User: What chemical problem does this site on the very short patch repair endonuclease from unclassified Candidatus Peregrinibacteria pose for a 64-residue minibinder?

The target sequence is: MDVLSKKQRSYCMSCVKSKNTKIEDTFRNYIRSKGIRGYRIGRKNVTGKPDLYFGKTKVAVFIDGCFWHKCPVCLSIPSSNYKFWDEKLNKNVARDSKVNDTLEAMGVTVLRFWGHDVKKDVKKCYTRLRKELKVKT

The starting binder is: MTKKEKEKFKALMAKYFEEEFGNYDMETMGEAMIAVLSKVLKKYPEITEKQFKELVEMFIDMYL

This is the structural model for those sequences.
Amino acid sequence: MDVLSKKQRSYCMSCVKSKNTKIEDTFRNYIRSKGIRGYRIGRKNVTGKPDLYFGKTKVAVFIDGCFWHKCPVCLSIPSSNYKFWDEKLNKNVARDSKVNDTLEAMGVTVLRFWGHDVKKDVKKCYTRLRKELKVKT
Amino acid sequence: MTKKEKEKFKALMAKYFEEEFGNYDMETMGEAMIAVLSKVLKKYPEITEKQFKELVEMFIDMYL
Repeated sequence: MDVLSKKQRSYCMSCVKSKNTKIEDTFRNYIRSKGIRGYRIGRKNVTGKPDLYFGKTKVAVFIDGCFWHKCPVCLSIPSSNYKFWDEKLNKNVARDSKVNDTLEAMGVTVLRFWGHDVKKDVKKCYTRLRKELKVKT
Repeated sequence: MTKKEKEKFKALMAKYFEEEFGNYDMETMGEAMIAVLSKVLKKYPEITEKQFKELVEMFIDMYL
């Protein structure tokens, strides 16, 4: 990291932090504007640590980063060491599936939204959430 | 930067991203960006601060 200044390194880190927070805020702000309530954020005691958890209706929401969760729309697996990266990303997908199975066995409905879907079309994400919340009420 | 310059640097950052993640188990995108941009700045030391911030935004759009 010897080429980047301390200011440049700090700028990089803060921009990544801002972006992650912005996507989550976009989703939360939109659903709040539509009157959705009764969820908690950062429930570390819920399997998989969902981004939002609706305890009364048992709905868990995950906002998945497109690269690390192998988004079929966004992903371009690096050609260098393709086998390594494919295996690494497949492990993440397998972990996601195991989390889903565990939560579903506990009676929890799992919704996963791609970060790009939240960014581009948060209304679509909200529509899916509202449908699941209404089914469980 | 011009459209041609942006395309050049996107390709270069993608190349370096593949090299870094192929050789290292990097867990955070912040450290990945720093490693990639460090290599870009080594190759193009004339990059201005304004251009550096544009590269950061481009990296974020590519991977976040």

Advisor: The binder must cover exposed hydrophobic side chains while accommodating the charges beside them. One target helix presents Y11, C12, M13, C15 and V16 between R9 and K19, and an aromatic patch includes F67, W68 and W85. All structures and binding changes here are predictions, not measurements.

User: What does the binder substitution A35W do?

Advisor: The design ranks about the same as the start. Neither side chain at this helix 2 position contacts the target steadily. Binder E31 loses its salt bridge to target R9, at no apparent cost.

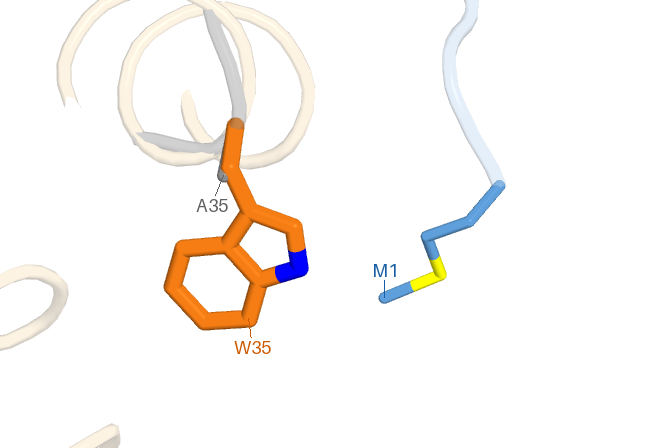
A35W near target M1, with the old side chain gray, the new one orange and target residues blue. These views use one predicted model apiece and draw its polar contacts as dashes; a bond that most other predictions lack is treated as absent in the text.

User: What about E18Y, G22N and D25L?

Advisor: Together they rank far worse. In helix 1, binder E18 originally rests against target P78 and S80, while loop positions 22 and 25 make no steady contact. The variant has no reliable pose, so contacts cannot explain the drop.

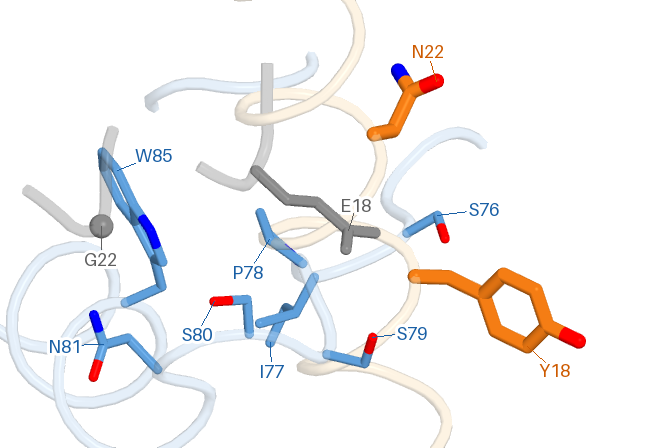
E18Y and G22N overlaid on the earlier pose, near target P78, S80 and W85.

User: And D25Q alone?

Advisor: The predicted effect is neutral. Neither the acid nor the amide engages the target steadily, and the salt bridge from binder E31 to target R9 again disappears.

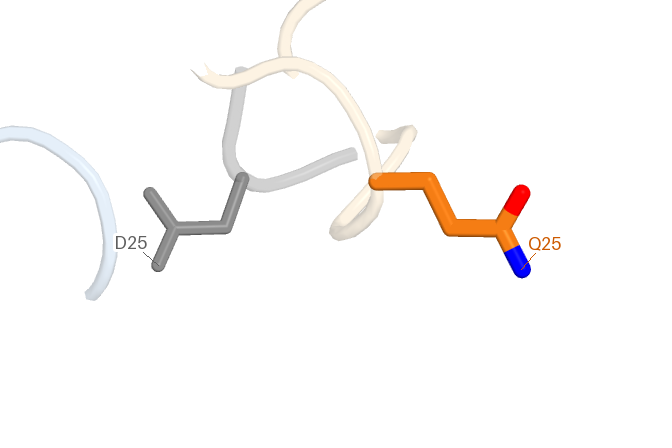
D25Q, with no target residue close enough to draw.

User: Does K3E matter?

Advisor: The rank is essentially unchanged. This charge reversal in helix 1 lies away from the interface.

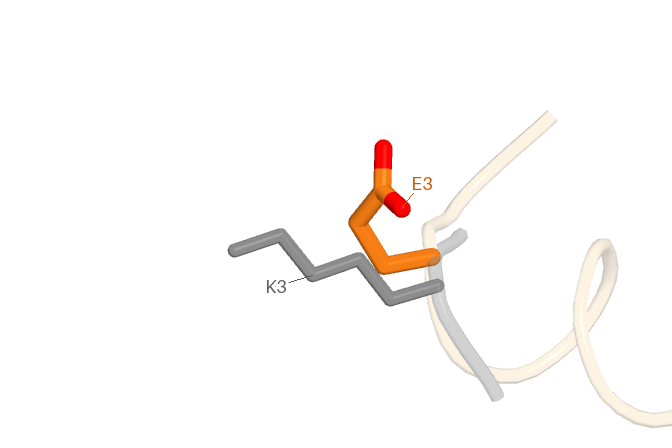
K3E, with no target residue nearby.

User: How do F17L, F21H, I34F and S38T fare?

Advisor: This design is far less likely to bind, by the model, and lacks a dependable pose. At the start, binder F17 and F21 cover the target's aromatic patch, I34 meets target L4, R9, C12 and M13, and S38 grazes the target's N-terminus. Disturbing both hydrophobic surfaces may be too much, but no substitution is isolated.

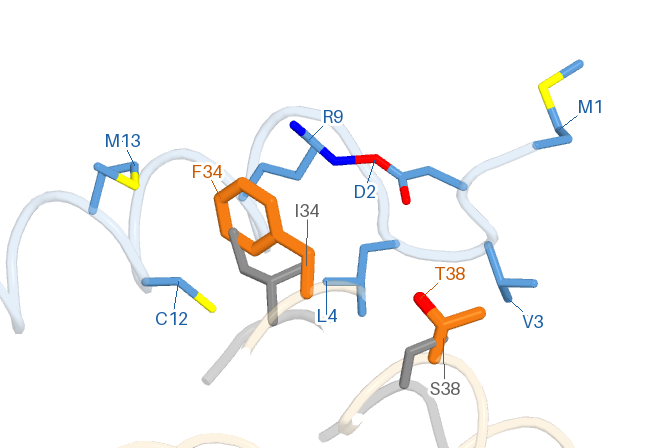
I34F and S38T beside target L4, R9, C12 and M13.

User: What happens with E18M, M26E and I60L?

Advisor: They outperform the start in silico, giving the best design so far. Binder M18 keeps target P78 and trades S80 for W85, plausibly a good match for a flexible nonpolar chain. Loop residue E26 lies more fully against target W68, and L60 in helix 3 adds target V16 to C15 and K19. Binder D61 gains a salt bridge to target K19, while E31 loses its own. Credit belongs to the group.

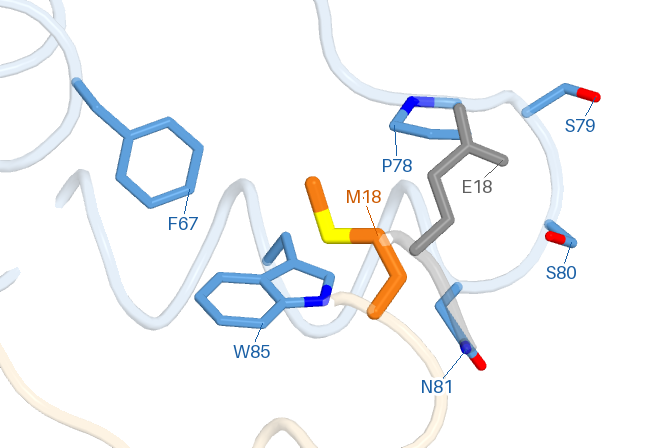
E18M near target F67, P78 and W85.

User: Building on that, what of M18E, E26P, E27D and F52L?

Advisor: The predicted effect is negative. Binder E18 hydrogen-bonds to target S80 but gives up W85, and the smaller L52 in helix 3 loses target C12. Binder P26 still meets target W68, and position 27 stays out of contact. Lost nonpolar packing may outweigh the new bond.

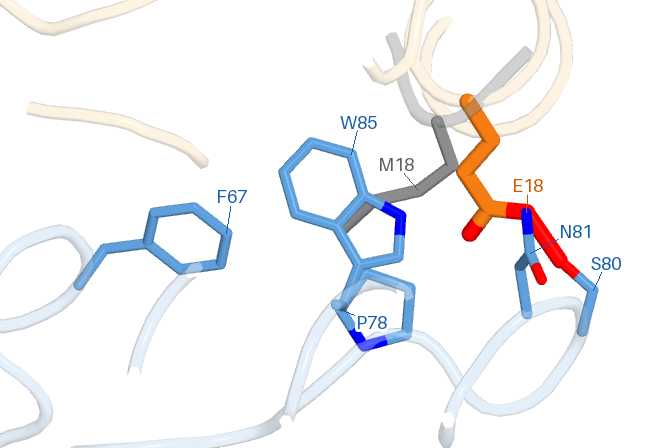
M18E near target P78, S80 and W85.

User: What does L64I do?

Advisor: It ranks level with the best design so far and is not kept. The binder's terminal residue shifts from target V16 to K19, and binder S38 gains a hydrogen bond to target D2.

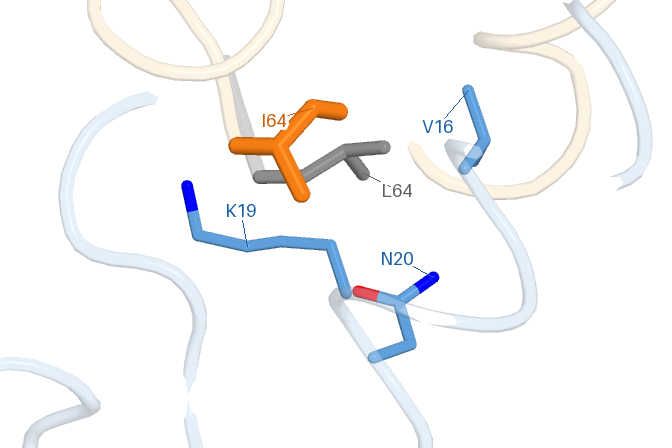
L64I beside target V16, K19 and N20.

User: And E57D?

Advisor: Predicted binding holds steady. Neither acid at this helix 3 position has a lasting target contact.

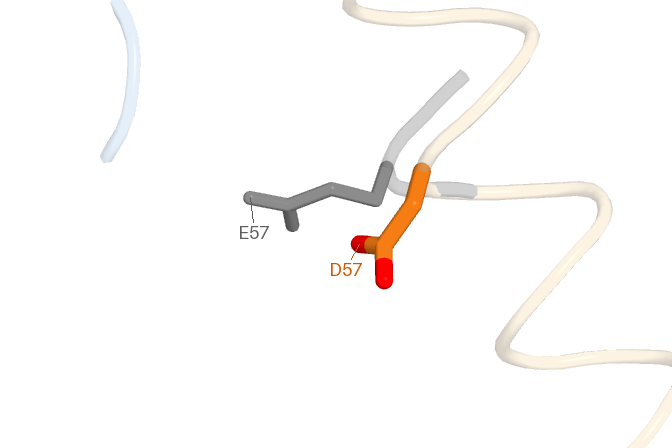
E57D, with no target residue within drawing range.

User: How about D25V, K42R and L64A?

Advisor: They are predicted to diminish binding. Binder V25 only brushes target W68, as the aspartate does, and R42 in helix 2 settles against target V3. The short A64 loses target V16, a possible cause, although binder M29 picks up that contact.

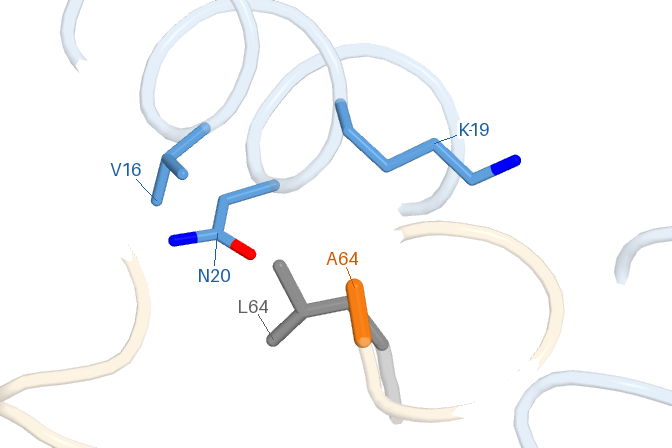
L64A near target V16 and K19.

User: Does A11K change anything?

Advisor: The design ranks about the same. Neither side chain at this helix 1 position holds a target contact.

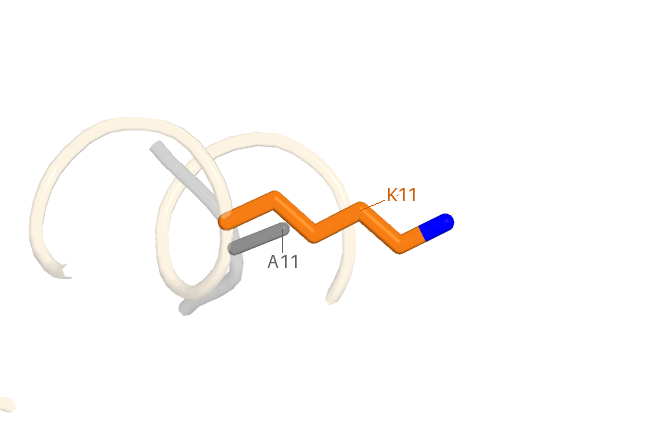
A11K, with no target residue nearby to show.

User: What comes of F21W, S38W, F52Q and D61Q?

Advisor: The combination underperforms in silico. Binder W21 trades target W85 for K88, and W38 leans on target V3 and L4. Binder Q52 hydrogen-bonds to target Q8 but abandons L4 and C12, while neutral Q61 forfeits the salt bridge to target K19. Other contacts shift too, so these losses are only candidate causes.

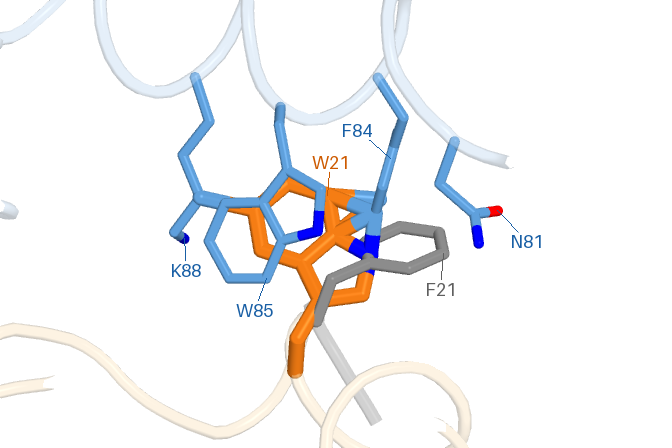
F21W near target F84, W85 and K88.

User: And E31L, I34Y and K42I?

Advisor: This design ranks worse. Along helix 2, L31 gains packing with target M13, and I42 with target M1 and V3. Binder Y34 hydrogen-bonds to target D2 but leaves C12 and M13, suggesting that a long, polar-tipped ring fits there less well than isoleucine.

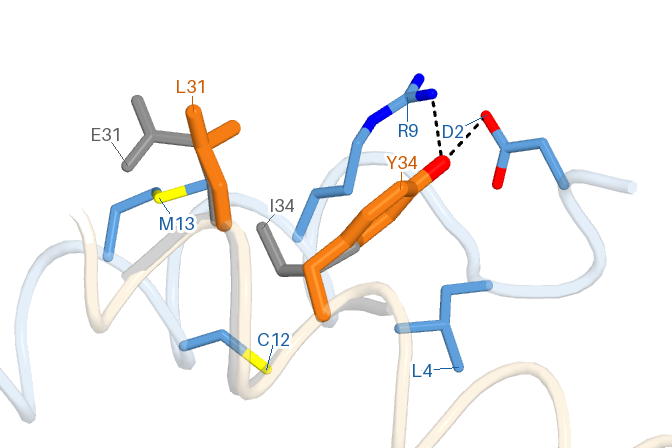
I34Y and E31L near target D2, R9, C12 and M13.

User: What about M33S, L41F, E57D and L64I?

Advisor: They are predicted to boost binding, and this becomes the best design so far. In helix 2, S33 retains target C12, and F41 retains target V3 and L4. Binder D57 now forms a salt bridge with target K19, while I64 keeps target V16 and adds a backbone hydrogen bond to target K119. E57D and L64I are each neutral alone, so the gain probably needs the helix 2 substitutions or the combination.

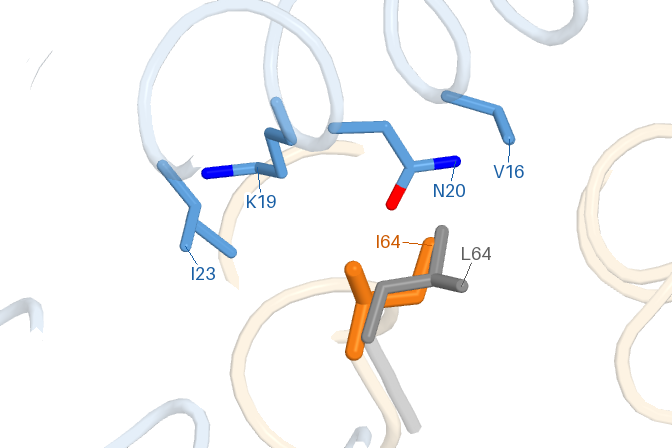
L64I near target V16, K19, N20 and I23.

User: What does L37M do on that background?

Advisor: The design ranks far better and is carried forward. Local contacts do not explain this, since either side chain in helix 2 only skims target L4. Farther away, binder M18 gains backbone hydrogen bonds to target N81 and W85, and binder G22 to target K88, while F21 leaves target W85. Methionine may repack the binder and so reposition helix 1 and its loop.

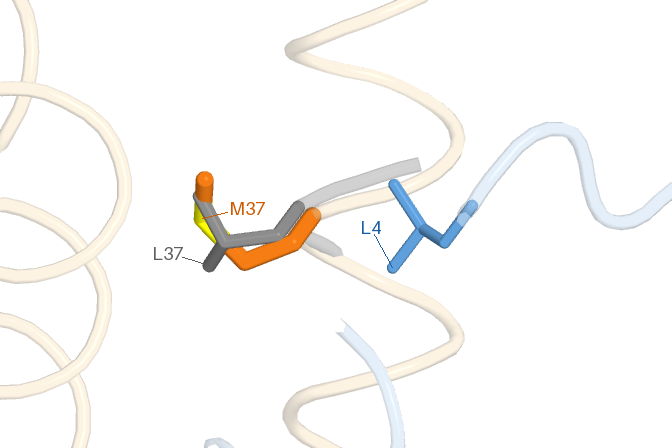
L37M beside target L4.

User: And reversing an earlier substitution, with I64L?

Advisor: The predicted effect is strongly negative. Binder L64 keeps target V16 but loses K19 and K119. The distant backbone bonds from binder M18 and G22 also vanish, as F21 returns to the aromatic patch. Isoleucine's branching near the backbone may support this particular pose, since the two residues tie on an earlier background.

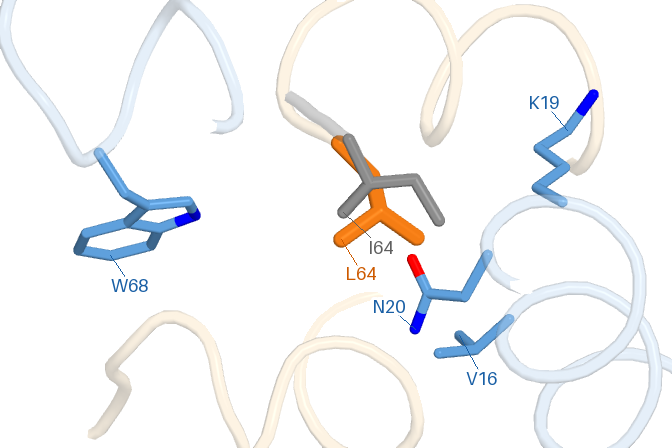
I64L near target V16, K19, N20 and W68.

User: How do D25R, M37S and L60Y compare with the best design so far?

Advisor: They underperform by a wide margin in silico. Binder D25 by now has a salt bridge to target K88, which positively charged arginine cannot keep. Binder S37 only grazes the target and may leave a gap in the binder's packing. Binder Y60 retains leucine's partners and hydrogen-bonds to the backbone of target C12, but binder I64 loses target V16. Any of these could contribute.

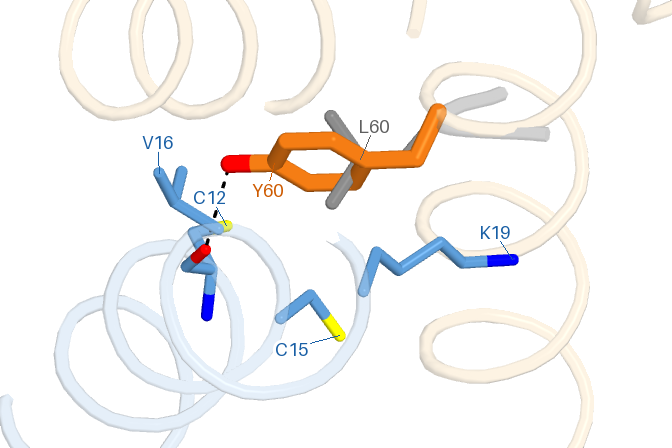
L60Y beside target C12, C15, V16 and K19.

User: What about D25E, E26R, F52Y and I64L?

Advisor: The design is much less likely to bind, by the model. Binder E25 preserves the salt bridge to target K88, and R26 swaps a hydrogen bond with target H69 for one with N20. Binder Y52 bonds to the backbone of target Q8 but loses C12, and L64 again loses target K19 and K119. I64L is costly by itself, so the other substitutions are hard to judge.

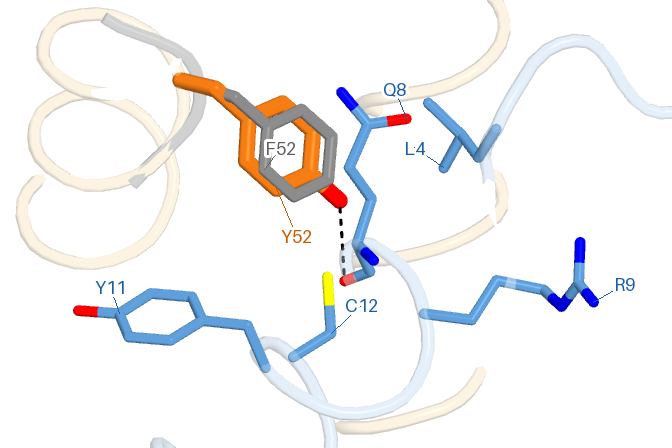
F52Y near target L4, Q8 and C12.

User: Which design is best overall?

Advisor: The one combining E18M, M26E, M33S, L37M, L41F, E57D, I60L and L64I ranks far better than the start, with a confidently predicted interface.

Its sequence is: MTKKEKEKFKALMAKYFMEEFGNYDEETMGEASIAVMSKVFKKYPEITEKQFKELVDMFLDMYI

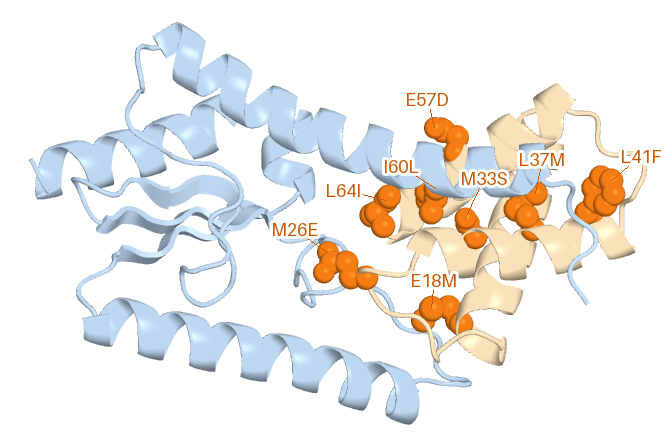
The final complex, with the target pale blue, the binder pale orange and side chains that differ from the start as orange spheres.

User: So what does this target want from a binder?

Advisor: The predictions favor nonpolar cover on both surfaces. Binder I34, F41, F52, V56 and L60 cover the target stretch from V3 to V16, while binder F17, M18, M29 and Y63 meet the aromatic patch. They also favor acids at the edges, with binder D25 facing target K88 and binder D57 and D61 facing target K19. The clearest evidence from single substitutions supports binder M37 and, in the final setting, I64.

Designs that trade packing on target C12, M13 or W85 for a side-chain hydrogen bond rank worse, as do those that remove a salt bridge to either lysine. These trades always come with other substitutions, so avoiding them is a tentative guide. Binder positions 3, 11 and 35 tolerate the changes tried, and the salt bridge to target R9 appears dispensable.